Engineer: The target is a DALR anticodon-binding domain-containing protein from Ichthyocystis, possibly just one domain: PTSRVLLVHIAEFPDVLKKCSEELSPHALTHYLKELAAVFHGFYNAERVLSDDSIMRSIRMRIVMTTQQVLRTGFKILGISAPKQM

The starting binder is a nanobody: QVQLQESGGGLVQAGGSLRLSCAASGGDIRLYNMGWFRQAPGKEREFVAASRRGGVGTYYADSVRGRFTISRDNAKNTVYLEMNSLKPEDTAVYYCAAPRRFTDNLDDPSEYDFWGQGTQVTVSS

Co-folded model of the target and the binder:
Amino acid sequence: PTSRVLLVHIAEFPDVLKKCSEELSPHALTHYLKELAAVFHGFYNAERVLSDDSIMRSIRMRIVMTTQQVLRTGFKILGISAPKQM
Amino acid sequence: QVQLQESGGGLVQAGGSLRLSCAASGGDIRLYNMGWFRQAPGKEREFVAASRRGGVGTYYADSVRGRFTISRDNAKNTVYLEMNSLKPEDTAVYYCAAPRRFTDNLDDPSEYDFWGQGTQVTVSS
Repeated sequence: PTSRVLLVHIAEFPDVLKKCSEELSPHALTHYLKELAAVFHGFYNAERVLSDDSIMRSIRMRIVMTTQQVLRTGFKILGISAPKQM
Repeated sequence: QVQLQESGGGLVQAGGSLRLSCAASGGDIRLYNMGWFRQAPGKEREFVAASRRGGVGTYYADSVRGRFTISRDNAKNTVYLEMNSLKPEDTAVYYCAAPRRFTDNLDDPSEYDFWGQGTQVTVSS
């Protein structure tokens, strides 16, 4: 259940980037990343239920790594989009 | 794909309360940002409240803040709008809606793709 929300959210990343590029506005990306972080936090906490299945553990690790890459990429783009601090 | 059905509307005196329900089928409300809108006769559809998926937050139009509460019951796949201290100007058809894709403009009805049929709320003075 929490993995489905997370995967749906991750899949929307390219569309969010396209929207931000077309509008020359980073705020949709900011909101997207805030929501991604919240959904990821819920996913990560729910995965505390133990599973010794190595296939399921590998799938979960791929989801974690993909999420972290989306967050890293998104925040890097935000830094480029708003470079001035004054 | 997701289908929305509102219920709980009716006639109520000013100062009263109602709780609207939005039952979802064909989709899981956990995957959707959810919104409530209303439309009075001869007026544009107006934002009322929204709930972002993932527990991120809830948002309200200034005209209803402090009086209305949006909430979710994931087990029942249902979204609620609890309306207190109702006023005659709250009279409208209330609609539940969900966007197909992520949107940062939850108060814009053009961002929403799935709509219920609406439920009439009438507040008498």

How does it sit?

Analyst: Every structure and change in binding here is computed, not measured. Numbering is sequential along each chain, without an antibody scheme.

The nanobody lies across target helices. In CDR1, its Leu31 rests on target Arg4 and Val5. In CDR2, its Arg52, Arg53 and Val56 gather around target Glu35. In CDR3, its Phe102 nestles among target His9, Val16, His31, Tyr32 and Glu35, while its Arg101 and Glu111 form salt bridges with target Asp15 and Lys19, respectively.

Engineer: That is our template. Binder Arg30 grazes target Pro1 and Val5, and binder Leu31 meets target Arg4 and Val5. Are R30P and L31S likely to make it stickier?

Analyst: No, likely unchanged, so the template stays. Pro30 has no lasting contact, and Ser31 only brushes target Val5. The leucine's packing seems dispensable here.

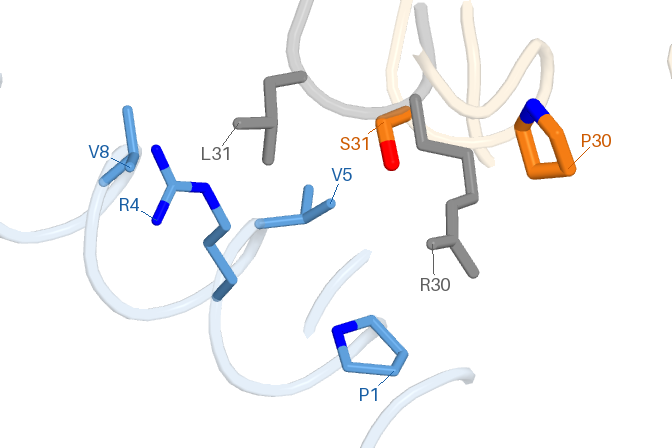
R30P and L31S near target Pro1, Arg4 and Val5, with old side chains gray, new ones orange and target residues blue. Only one of the repeated predictions is pictured each time, with dashes for its possible hydrogen bonds; some don't hold up in repeat predictions, and the text doesn't count them.

Engineer: Binder Arg52 pairs with target Glu35, and binder Asp104 rests against target Ala28 and His31. Is R52K with D104L an improvement or a regression?

Analyst: Neither; predicted binding is on par, and the template stays. Lys52 preserves the salt bridge, and Leu104 lies against target His27 and His31, so each may cover its predecessor's role.

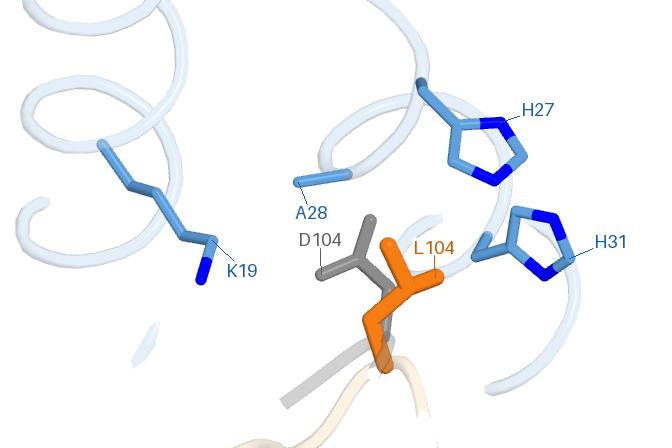
D104L beside target His27, Ala28 and His31.

Engineer: Binder Asn33 in CDR1 skims target Glu35. Binder Arg53 hydrogen-bonds to target His9 and pairs with Glu12 and Glu35. Tell me whether N33Y with R53L affects binding.

Analyst: It seems to: predicted binding weakens. No reliable placement emerges. Leucine cannot make arginine's polar contacts, but the bulky tyrosine could also be responsible.

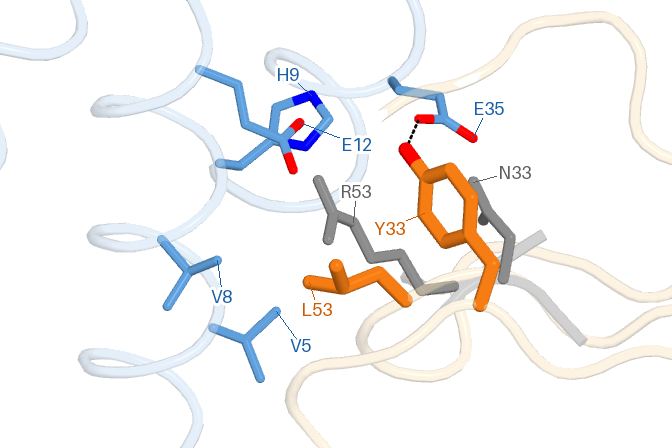
N33Y and R53L near target His9, Glu12 and Glu35.

Engineer: Is R30I, replacing the arginine that grazes target Pro1 and Val5, likely to make the binder stickier?

Analyst: Yes, likely stickier, and it becomes the template. Ile30 settles against both residues, whose nonpolar surfaces probably suit a branched hydrocarbon better than a flexible, charged chain.

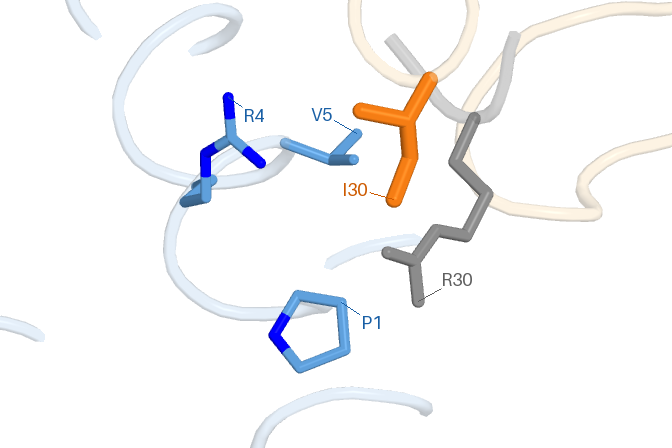
R30I beside target Pro1, Arg4 and Val5.

Engineer: Binder Arg53 now touches target Val5, hydrogen-bonds to His9 and pairs with Glu12. Is R53Y an improvement or a regression?

Analyst: A large predicted regression, with no dependable binding arrangement. Losing the salt bridge may be costly in this particular template.

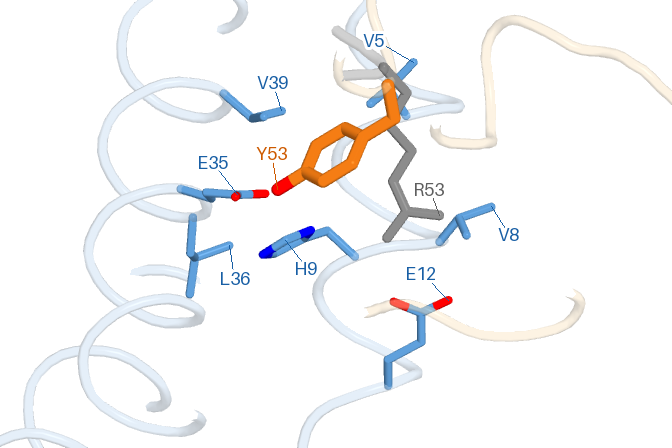
R53Y overlaid on the template's pose, near target Val5, His9 and Glu12.

Engineer: Binder Gly54 in CDR2 brushes target Val5, and binder Phe102 sits among target His9, Val16, His31, Tyr32 and Glu35. Do G54V and F102L affect binding?

Analyst: They seem to: modelled binding weakens sharply, and the docking is uncertain. Leucine may fill the aromatic ring's space poorly, or valine may strain the loop; this step cannot separate them.

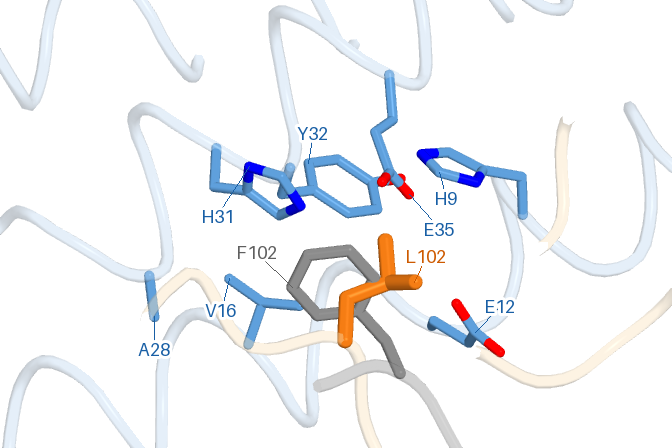
F102L among target His9, Val16, His31 and Tyr32.

Engineer: Binder Ile30 lies against target Pro1 and Val5, while Gly57 in CDR2 has no stable partner. Are I30S and G57F likely to make the binder stickier?

Analyst: No, likely less sticky, with no clear placement. Small, polar serine plausibly gives up isoleucine's packing, though Phe57 may contribute.

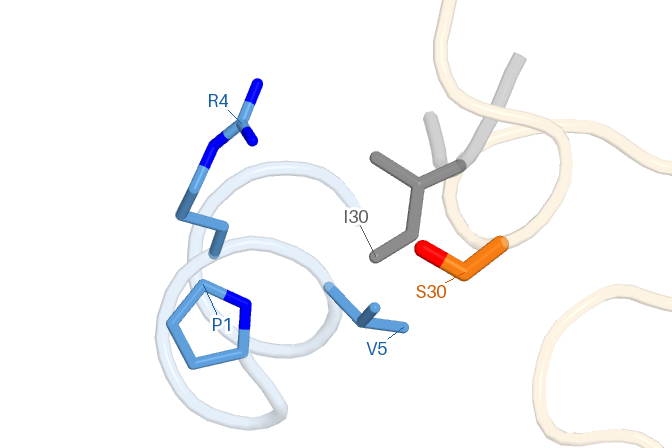
I30S beside target Pro1, Arg4 and Val5.

Engineer: Binder Leu31 touches target Arg4, Val5 and Val8, and binder Phe102 still occupies the site around target Val16 and Tyr32. Is L31I with F102W an improvement or a regression?

Analyst: A large predicted improvement, and both enter the template. Trp102 keeps phenylalanine's contacts, adding a hydrogen bond to target Glu35 and a backbone hydrogen bond with target Glu12. Binder Asp104 gains one to target His31, while binder Ile31 touches target Arg4 and Val8. Tryptophan's broader ring and NH donor are a plausible explanation, although neither replacement is isolated.

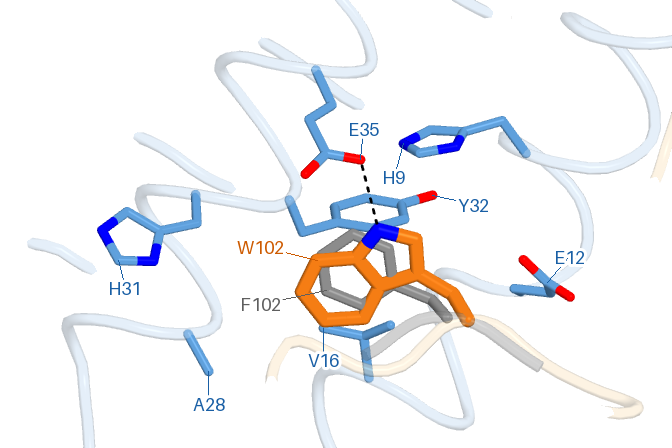
F102W among target Glu12, Val16, Tyr32 and Glu35.

Engineer: Binder Val56 leans on target Glu35. Tell me whether V56W affects binding.

Analyst: It seems to: predicted binding weakens. Trp56 reaches target Ala38 as well as Glu35, so the contacts don't explain the loss.

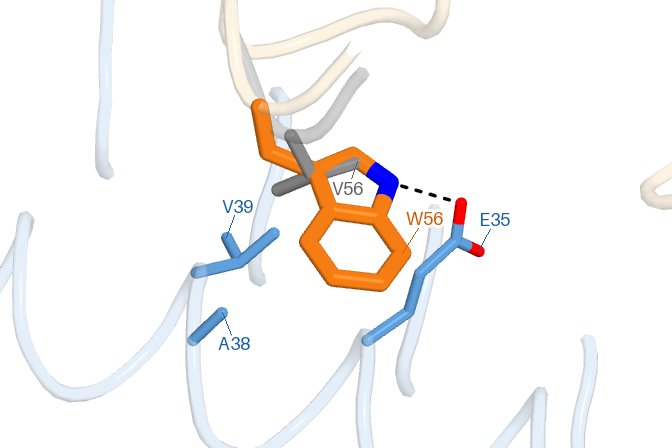
V56W beside target Glu35, Ala38 and Val39.

Engineer: Binder Ile31 meets target Arg4 and Val8. Is I31R likely to make it stickier?

Analyst: No, likely less sticky. Arg31 retains only target Val8, and binder Trp102 loses its packing against target His9. A positive charge near target Arg4 may be repelled.

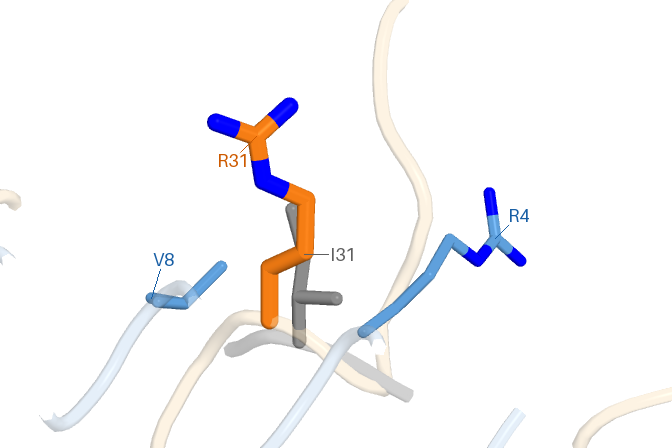
I31R beside target Arg4 and Val8.

Engineer: Binder Arg53 engages target Val5, His9 and Glu12; binder Asp104 touches target Ala28 and hydrogen-bonds to His31. Is R53G with D104Y an improvement or a regression?

Analyst: A large computed regression, leaving the placement unresolved. Both replacements remove side chains that made polar contacts, and either loss could matter.

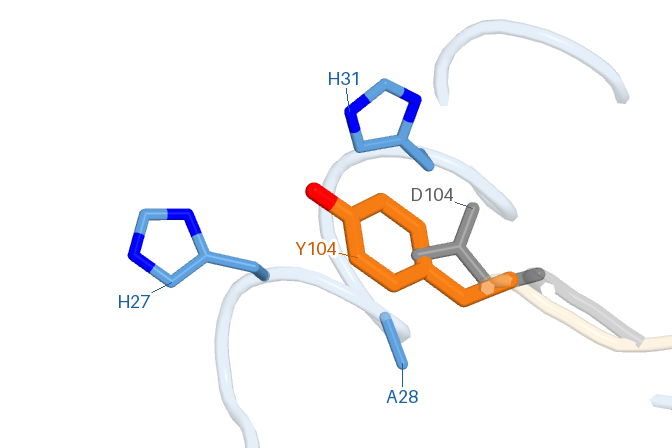
D104Y beside target His27, Ala28 and His31.

Engineer: Binder Ile31 still meets target Arg4 and Val8, and binder Arg53 meets target Val5, His9 and Glu12. Does I31V with R53Y affect binding?

Analyst: It seems to: predicted binding improves, and both join the template. Val31 touches target Val8. Tyr53 lies against target Val5 and His9 and hydrogen-bonds to that histidine, without the Glu12 salt bridge. Since R53Y fared badly earlier, context apparently matters: the smaller Val31, or anchoring by Trp102, may let the binder accommodate the ring.

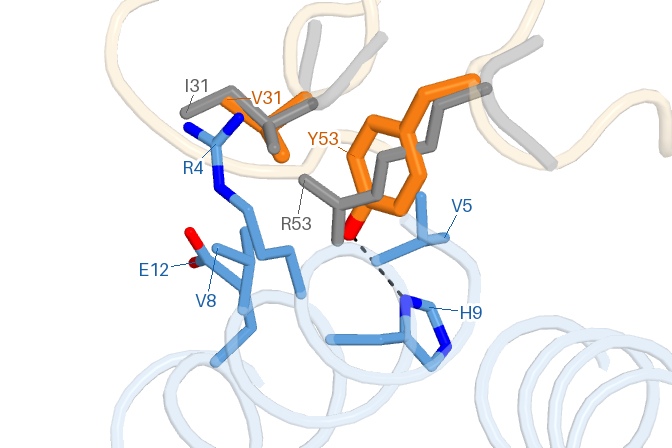
I31V and R53Y near target Val5, Val8 and His9.

Engineer: Binder Tyr53 has that bond to target His9, and binder Glu111 pairs with target Lys19. Are Y53F and E111I likely to make the binder stickier?

Analyst: No, likely far less sticky, with no trustworthy arrangement. Phenylalanine lacks the hydroxyl and isoleucine lacks the charge, so either missing interaction might account for it.

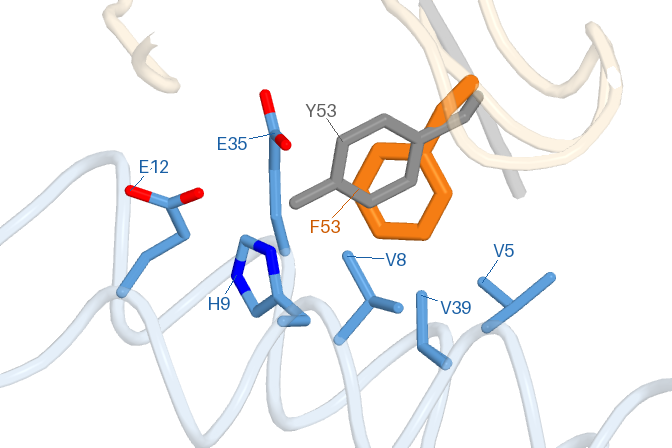
Y53F overlaid on the template's pose, near target Val5 and His9.

Engineer: At those same positions, facing target Val5, His9 and Lys19, is Y53N with E111Y an improvement or a regression?

Analyst: A large predicted regression. Asn53 only skims target Val5, Tyr111 finds no lasting partner, and binder Trp102 loses its backbone hydrogen bond with target Glu12. Giving up both ring packing and a salt bridge may loosen the wider interface.

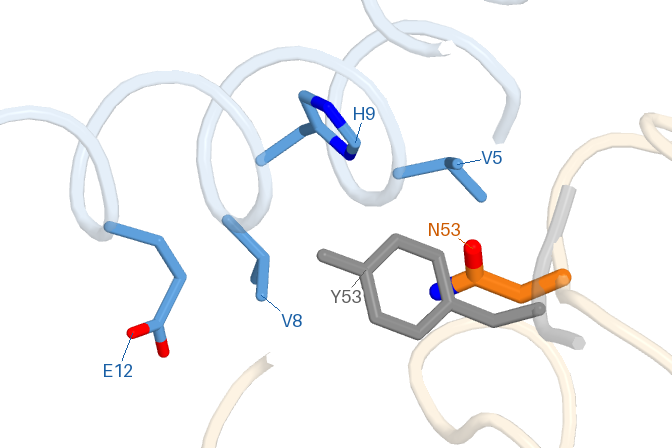
Y53N near target Val5, His9 and Glu12.

Engineer: Binder Trp102 fills its site and bonds with target Glu12 and Glu35, while binder Asp104 bonds with target His31. Tell me whether W102F with D104W affects binding.

Analyst: It seems to: computed binding weakens greatly, and the geometry is uncertain. Phenylalanine has no ring NH, and Trp104 brings bulk in place of a small acid; either could hurt.

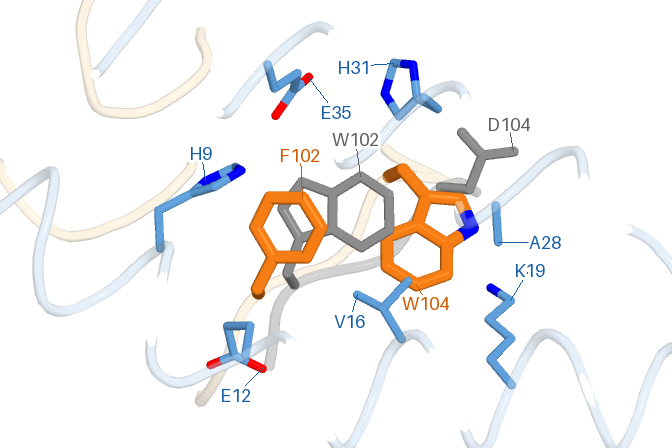
W102F and D104W near target Glu12, His31 and Glu35.

Engineer: Binder Val56 and Trp102 both touch target Glu35. Is V56I with W102F likely to make the binder stickier?

Analyst: No, likely far less sticky, again without a reliable placement. Two steep losses sharing W102F suggest that tryptophan matters, though each includes another replacement.

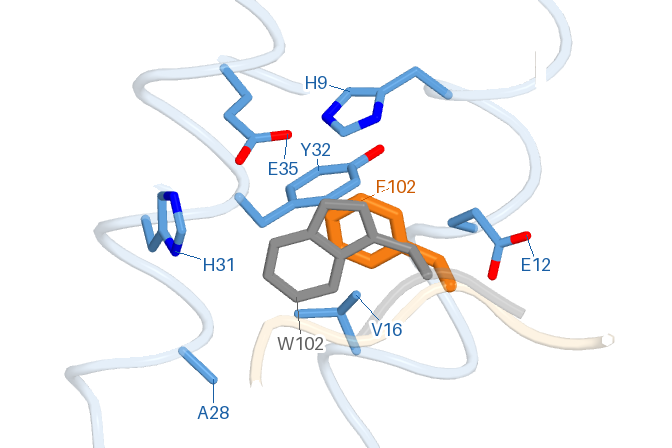
W102F overlaid on the template's pose, among target His9, Tyr32 and Glu35.

Engineer: Binder Ile30 rests on target Pro1 and Val5. Is I30K an improvement or a regression?

Analyst: A large predicted regression. Its contacts cannot be assigned with confidence, but lysine, like the original arginine, probably suits this nonpolar patch less well.

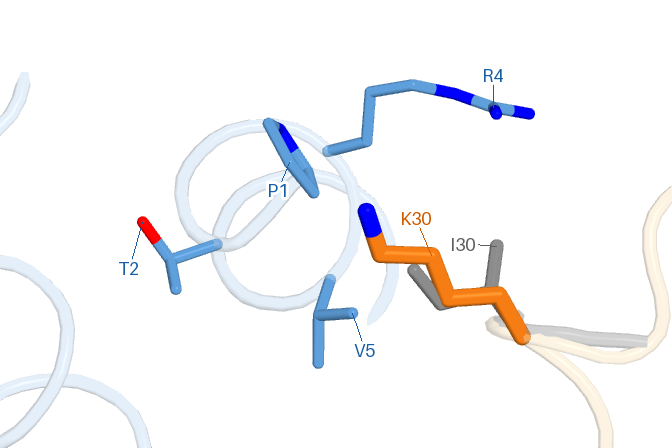
I30K overlaid on the template's pose, near target Pro1, Arg4 and Val5.

Engineer: Which design comes out best overall?

Analyst: The template carrying R30I, L31V, R53Y and F102W relative to the start. It is predicted to bind far better, with moderate confidence in the modelled interface.

Its sequence is: QVQLQESGGGLVQAGGSLRLSCAASGGDIIVYNMGWFRQAPGKEREFVAASRYGGVGTYYADSVRGRFTISRDNAKNTVYLEMNSLKPEDTAVYYCAAPRRWTDNLDDPSEYDFWGQGTQVTVSS

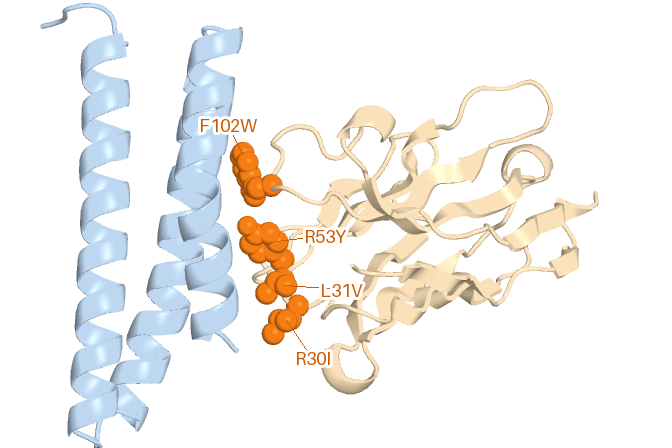
The whole final complex, with the target pale blue, the binder pale orange and side chains that differ from the start as orange spheres.

Engineer: What does this target want from a binder?

Analyst: The predictions favor tryptophan at binder position 102, combining broad packing with hydrogen bonds to target Glu12 and Glu35. They favor branched, nonpolar residues at binder positions 30 and 31, against target Pro1, Val5 and Val8. Tyrosine at binder position 53 suits target Val5 and His9, but is favored only in the design that also has Val31 and Trp102.

Around these, binder Asp28, Arg52, Arg101 and Glu111 pair with target Arg4, Glu35, Asp15 and Lys19, respectively, and binder Asp104 hydrogen-bonds to target His31, though no step isolates their contributions.

On the binder, the predictions argue against positive charge at 30 or 31 and tryptophan at 56. Less directly, through paired replacements, they discourage shrinking Trp102, putting small or purely nonpolar residues at 53, and removing the charge at 111.